The target was a transcriptional regulator from Enterococcaceae, possibly just one domain of it: MAGKLLDDNDLKGLEAEFRKYKQFQINMASIMLDRQWKEEDANFWVKSSNGNSEKALNDVIFKEGNVPYQINALKRQAVKDAFDNLSNELKHIVTKYLWGEYSYLKWPEIAEMEYVSKSTIYEWRYKILETYAYSSGKLV

The starting design was an 82-residue minibinder: SAELEREFRDALRRLLARSRRRLRREGLEAQADEVVARLERIALRNKGYLLELMADGFETDAAFDRWNDRVIERVKARVAAQ

Structure prediction before any mutation:
């Protein structure tokens, strides 16, 4: 409690973002498909019809220059980096209750499901989100 | 794998059916054949990429639905500008 760098508003924002791990990939895929729709309208493929190697290079150039794609990619990577740094116990909490079928549960309900105190589950929440705060650059 | 291939085909079939239904509902039936054919062509062109993502639990239907929303808004705007 004393000496914590993240307040309640920070934690809410970080949690909302961390829970979107699968959504970041959905966004990236939809951006790629939508680009190809727009390129057909502009007859882009007629101009760049050098086969699969030309397509792969054009995809890389697009990704590197597209801000919405890059934002989703950076956030997804930051969430994954945070997850990879969690203990196995916290990885279980994230997988089951933040990204899985029980993601509708509130934190006191997660504590009940895991047979831990409310104090313990909120300490776990703080640790998960603090780890993400560092991987995402909110803390340095 | 044969299971992922079937899942991809099922997701694509759902996308095309939902797109055609929405185009009909919004008074864009005349555009439906062309729109659906283009969605299918682009999705098939990216099948390898999408299969790789699906092997890791990617929610293909959600991505297809988001993409379709953007496509239909463009079709509506194009028709309105004519």
């Amino acid at each position: 409690m004393a000496g914590k760098l993240l307040d309640d508003n920070d934690l809410k924002g970080l949690e909302a973002e961390f829970r979107k791990y699968k959504q970041f990939q959905i966004n990236m895929a939809s951006i790629m498909l939508d680009r190809q729709w727009k390129e057909e309208d502009a007859n882009f493929w007629v101009k760049s019809s050098n086969g699969n190697s030309e397509k792969a290079l054009n995809d890389v150039i697009f990704k590197e220059g597209n801000v919405p794609y890059q934002i989703n990619a950076l956030k997804r990577q930051a969430v994954k980096d945070a997850f990879d740094n969690l203990s196995n116990e916290l990885k279980h909490i994230v997988t089951k209750y933040l990204w899985g079928e029980y993601s509708y549960l509130k934190w006191p309900e997660i504590a009940e499901m895991e047979y831990v105190s409310k104090s313990t589950i909120y300490e776990w929440r703080y640790k998960i989100l603090e780890t993400y705060a560092y991987s995402s650059g909110k803390l340095v | 794998s044969a299971e992922l291939e079937r899942e991809f085909r099922d997701a694509l079939r759902r996308l095309l059916a939902r797109s055609r239904r929405r185009l009909r509902r919004e008074g864009l039936e005349a555009q439906a054949d062309e729109v659906v054919a283009r969605l299918e062509r682009i999705a098939l062109r990216n099948k390898g990429y999408l299969l790789e993502l699906m092997a890791d639990g990617f929610e293909t239907d959600a991505a297809f639905d988001r993409w379709n929303d953007r496509v239909i808004e463009r079709v509506k705007a194009r028709v309105a500008a004519q």

The site was a helical surface on the target, running mainly from Y21 to D41. The binder met it with its second and third helices and the loop between them. All structures and binding effects here came from computation rather than measurement. Each round tried one swap on the best design so far, which I'll call the baseline.

## Round 1: R41K

The predicted outcome of R41K was no real change in binding. The binder's R41, on helix 2, formed a salt bridge with the target's E40, and lysine kept it, although the binder's nearby R38 lost its own bridge to E40. Either positive side chain seemed adequate here, and the baseline stayed.

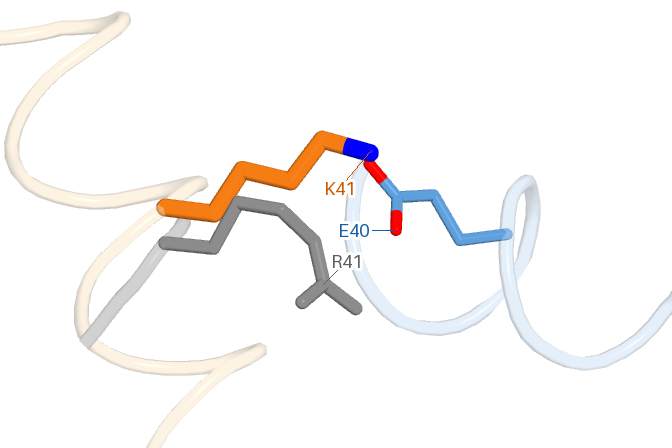
R41K beside the target's E40, with the old side chain in gray, the new one in orange and target residues in blue. Only one of the repeated predictions is pictured each time, with dashes for its possible hydrogen bonds; only those that persist from model to model count as bonds in the text.

## Round 2: R70S

Compared with the baseline, R70S produced equivalent binding in the model. On helix 3, the arginine had rested against the target's D34. Serine hydrogen-bonded to that residue instead, and the binder's R66 picked up contact with the target's N27. The long positive side chain looked dispensable, but replacing it brought no advantage, so the swap was not kept.

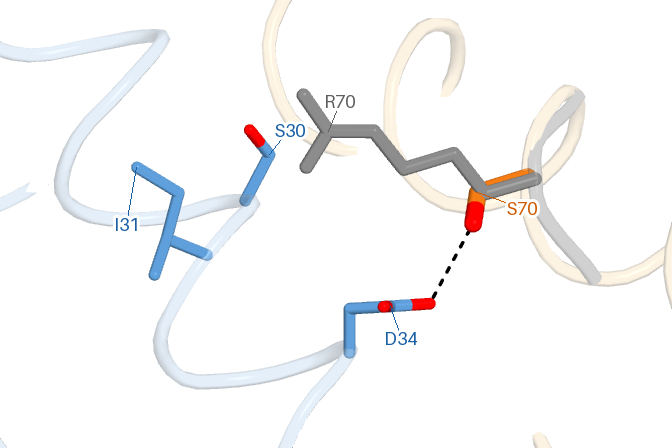
R70S with the target's S30, I31 and D34.

## Round 3: E59L

Carrying E59L, the binder was predicted to bind far worse than the baseline. Glutamate and leucine both touched the target's I26 from this loop position, so the contacts don't explain the drop. Possibly the loop needed a polar residue, or the negative charge suited the target's nearby K22. E59 stayed.

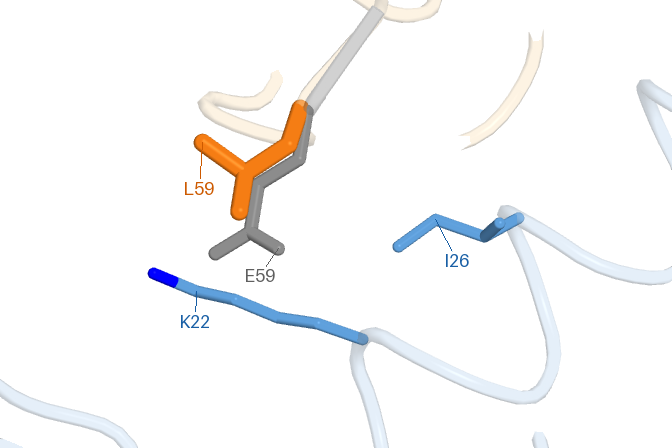
E59L with the target's K22 and I26.

## Round 4: R70E

Of the baseline and the R70E variant, the better predicted binder was the variant. That was surprising, because the swap replaced arginine's contact with the target's D34 with a negative charge close to that same acid.

Elsewhere, the binder's Y49 gained packing against the target's M32 and Y69, plus a hydrogen bond to Y69. The binder's L53, A62 and W67 lost contact with the target's Q25, I26 and D34, respectively. My guess is that a shift in fit outweighed the local repulsion. R70E became part of the baseline.

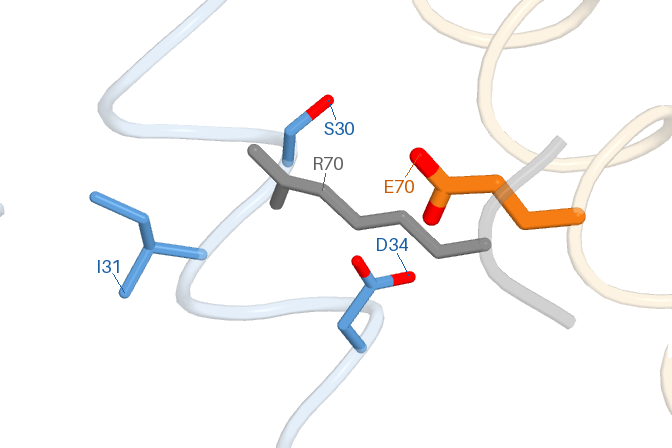
R70E with the target's S30, I31 and D34.

## Round 5: I42R

The outcome of I42R was a large loss of predicted binding. The binder's I42, on helix 2, had nestled against the target's Q36, W37 and E40. With arginine there, the complex could not be modelled reliably. A long, charged side chain probably fitted poorly where a compact hydrophobic one had sat, and the swap was dropped.

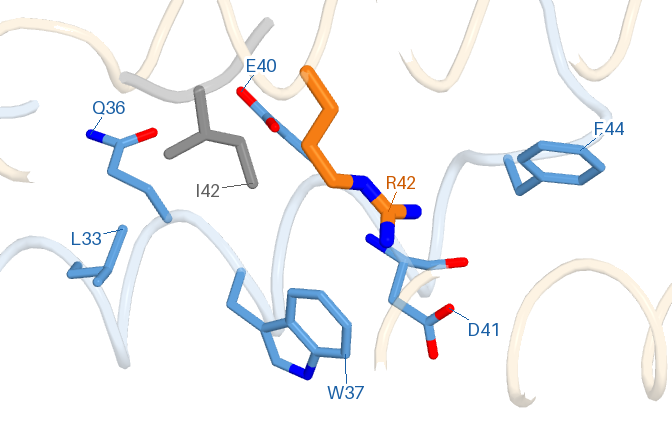
I42R with nearby target residues, including L33, Q36, W37 and E40.

## Round 6: E70Q

E70Q produced looser predicted binding than the baseline. Glutamine removed the like-charge pairing and lay against the target's D34, and the binder's A62 and W67 regained their earlier contacts. However, the binder's Y49 lost its hold on the target's M32 and Y69. Since glutamine is nearly the same shape as glutamate, the charge itself seemed to favor the arrangement that engaged Y49. E70 stayed.

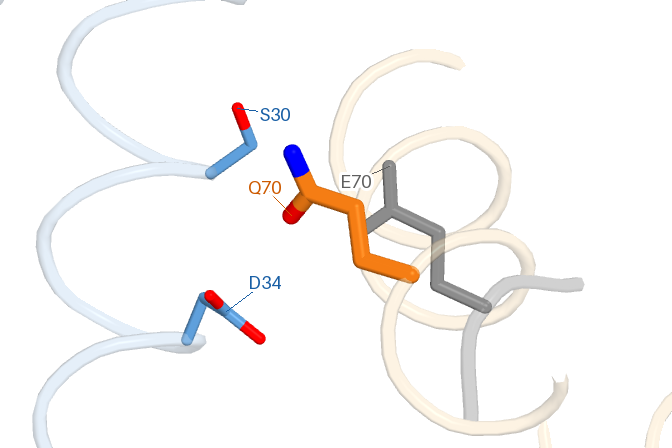
E70Q with the target's S30 and D34.

## Round 7: V71W

With V71W, the binder was expected to bind much worse than the baseline. The valine on helix 3 had packed against the target's W37, and the tryptophan variant gave no trustworthy bound arrangement. The binder's V35, R38, L39 and I42 had also surrounded W37 from the start, so there was probably no room for a bulky ring. V71 was retained.

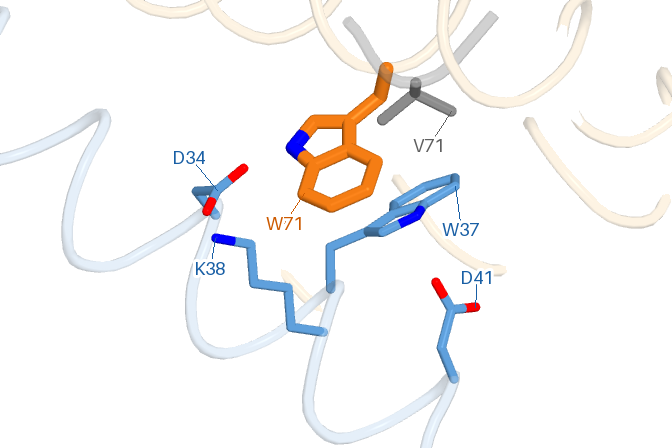
V71W with the target's D34, W37, K38 and D41.

## Round 8: R78Y

Between the baseline and the R78Y variant, the prediction favored the baseline by a wide margin. The binder's R78, near the end of helix 3, formed a salt bridge with the target's D41. Tyrosine found no lasting contact with the target, and the binder's Y49 lost its packing on the target's Y69. The ring apparently offered nothing in return for those losses, so R78 stayed.

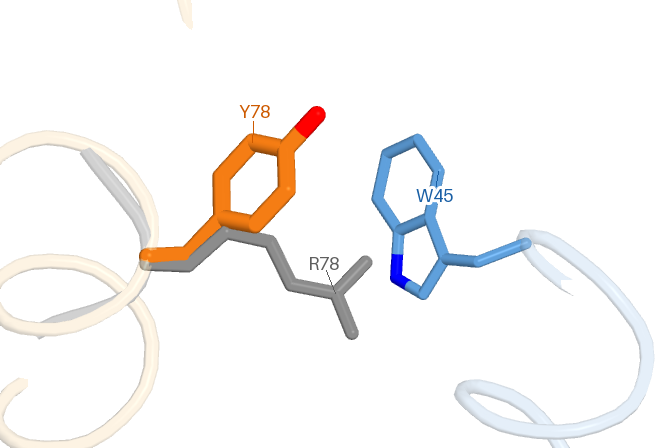
R78Y, with the old binder laid onto the new pose and the target's W45 drawn.

## Round 9: R78E

The computed outcome of R78E was essentially unchanged binding. The salt bridge gave way to a negative charge near the target's D41, and the binder's Y49 again lost its packing on the target's Y69. Neither that bridge nor that packing could therefore be the whole story behind the tyrosine result. The contacts don't show why a charge reversal was tolerated. The baseline stood.

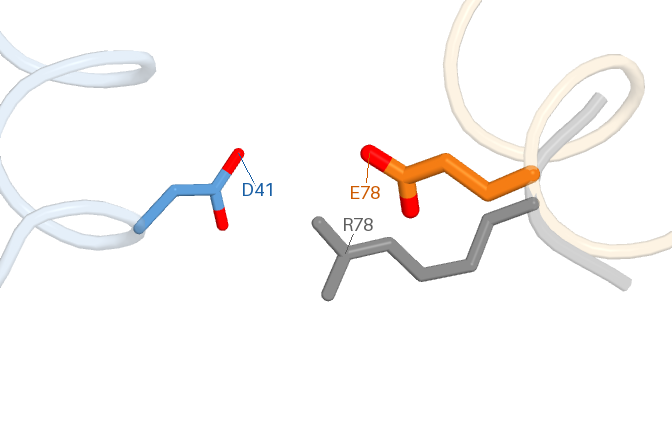
R78E beside the target's D41.

## Round 10: I42S

Against the baseline, I42S produced far looser modelled binding. Serine only grazed the target's L33, Q36 and W37, and the binder's neighboring residues suffered too. R38 lost its packing on the target's E40, R45 lost its salt bridge to E40, and N46 lost its hydrogen bond to the target's Q36, though it gained contact with M32. Isoleucine's bulk seemed to seat this whole stretch of helix, and it was kept.

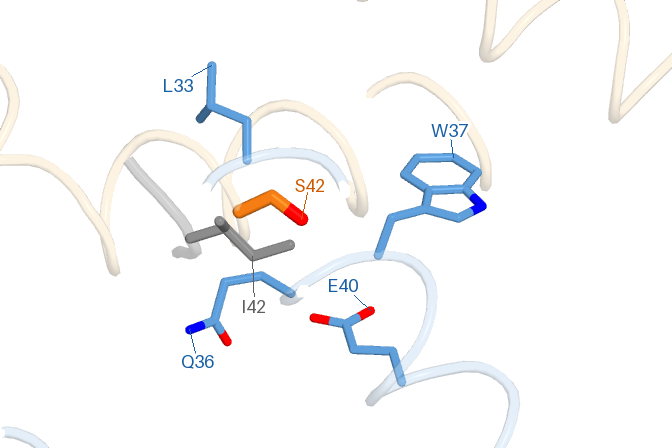
I42S with the target's L33, Q36, W37 and E40.

## Round 11: R78M

Carrying R78M, the binder was predicted to bind worse than the baseline. Methionine is long and flexible like arginine, but it could not pair with the target's D41 and made no stable contact of its own. The binder's Y49 also lost its packing on the target's M32 and Y69. Length alone did not appear to be enough, and the swap was discarded.

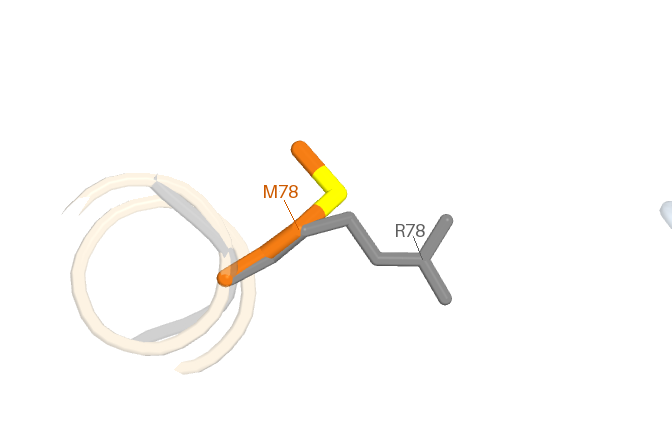
R78M, with the old binder laid onto the new pose and no target residue close enough to be drawn.

## Round 12: R78N

Of the baseline and the R78N variant, the baseline was the better predicted binder, and it stayed. Asparagine lost the bridge to the target's D41 and found no steady replacement. The binder's W67 regained contact with the target's D34, while its Y49 lost packing on the target's Y69.

Tyrosine, methionine and asparagine had all fallen short here, while glutamate matched arginine. Perhaps this position suited a charged, helix-friendly residue of either sign, though the contacts can't establish that.

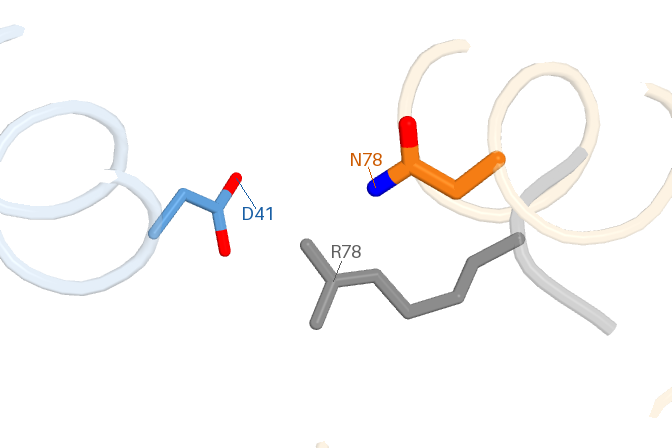
R78N beside the target's D41.

## Round 13: F64Y

The outcome of F64Y was a loss of predicted binding. Both rings, on helix 3, lay against the target's L33. The binder's A62, R66 and W67 gained contacts, but its Y49 lost packing on the target's Y69, and its D56 lost a backbone hydrogen bond to the target's Q25. The added hydroxyl may have been awkward in a hydrophobic spot and nudged the fit. F64 stayed.

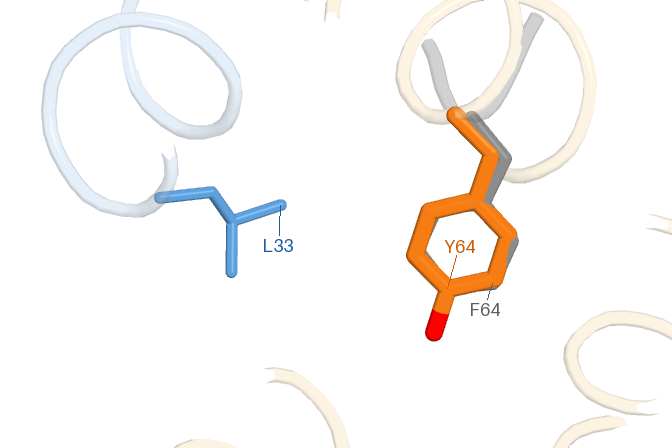
F64Y beside the target's L33.

## Round 14: N46L

Compared with the baseline, N46L produced tighter predicted binding. The asparagine on helix 2 had touched the target's L33 and hydrogen-bonded to Q36. Leucine gave up that bond but packed against the target's M32, L33 and Q36. Meanwhile, the binder's R45 took over hydrogen bonding to Q36, and its Y49 reached the target's K63.

Leucine probably suited the greasy M32 and L33 surface better than an amide did, and Q36 still had a polar partner. N46L joined R70E in the baseline.

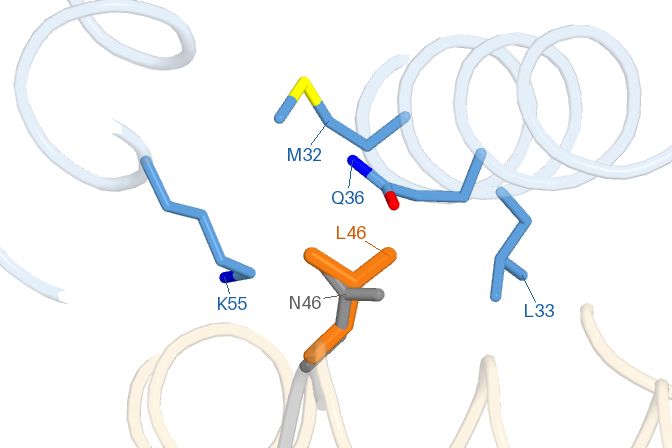
N46L with the target's M32, L33, Q36 and K55.

## Round 15: A63M

With A63M, the binder was expected to bind worse than the baseline. The alanine on helix 3 had touched the target's I26, and methionine extended that contact to A29 and L33. But the binder's F64 lost its own contact with L33, suggesting that the larger side chain crowded out a useful neighbor. The swap was not kept.

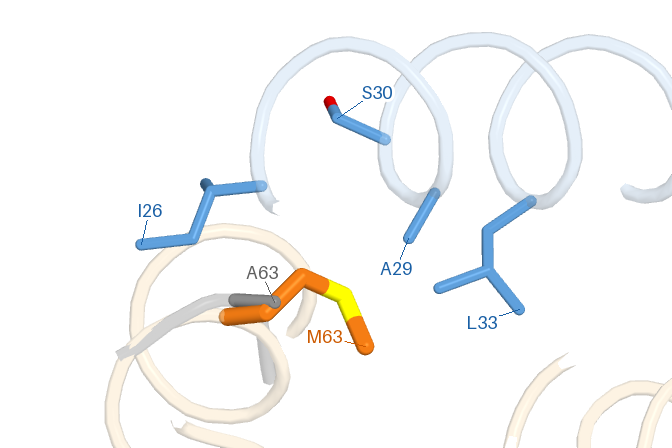
A63M with the target's I26, A29, S30 and L33.

## Round 16: I42M

Between the baseline and the I42M variant, the baseline was by far the better predicted binder. Methionine kept contact with the target's W37 and E40 but lost Q36. Farther off, the binder's Y49 lost packing on the target's K63 and Y69, and its D56 lost packing on the target's K80. Taken with the arginine and serine results, this suggested that isoleucine's branched shape mattered as well as its hydrophobicity. I42 stayed.

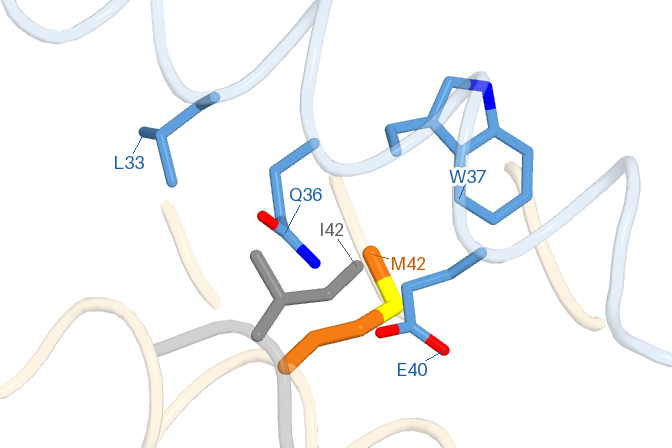
I42M with the target's L33, Q36, W37 and E40.

## The final design and what the target wanted

The best design carried N46L and R70E, and was predicted to bind better than the start, with a confidently modelled interface: SAELEREFRDALRRLLARSRRRLRREGLEAQADEVVARLERIALRLKGYLLELMADGFETDAAFDRWNDEVIERVKARVAAQ

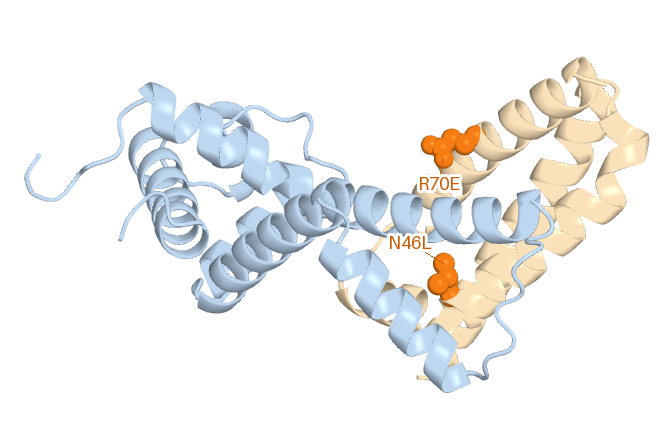
The whole final complex, with the target in pale blue, the binder in pale orange and the side chains that differ from the start as orange spheres.

The predictions favored closely fitted hydrophobic side chains along the target's M32, L33 and W37. On the binder, that meant isoleucine at 42, leucine at 46, phenylalanine at 64, and compact residues at 63 and 71. Position 42 was especially strict, as all three replacements brought large predicted losses.

Around that core, the binder's R38, R41 and R45 paired with the target's E40, with lysine equally acceptable at 41. The binder's Y49 engaged the target's M32, K63 and Y69, and its D56 paired with the target's R76 and K80, though neither position was swapped directly. The predictions also favored glutamate at 59, which bridged to the target's K22 in the final model, glutamate at 70 despite the target's nearby D34, and arginine or glutamate at 78.

The swaps to avoid, by these predictions, were extra bulk at 63 or 71, a hydroxyl on the ring at 64, leucine at 59, the uncharged residues tried at 78, and any of the replacements tried for I42.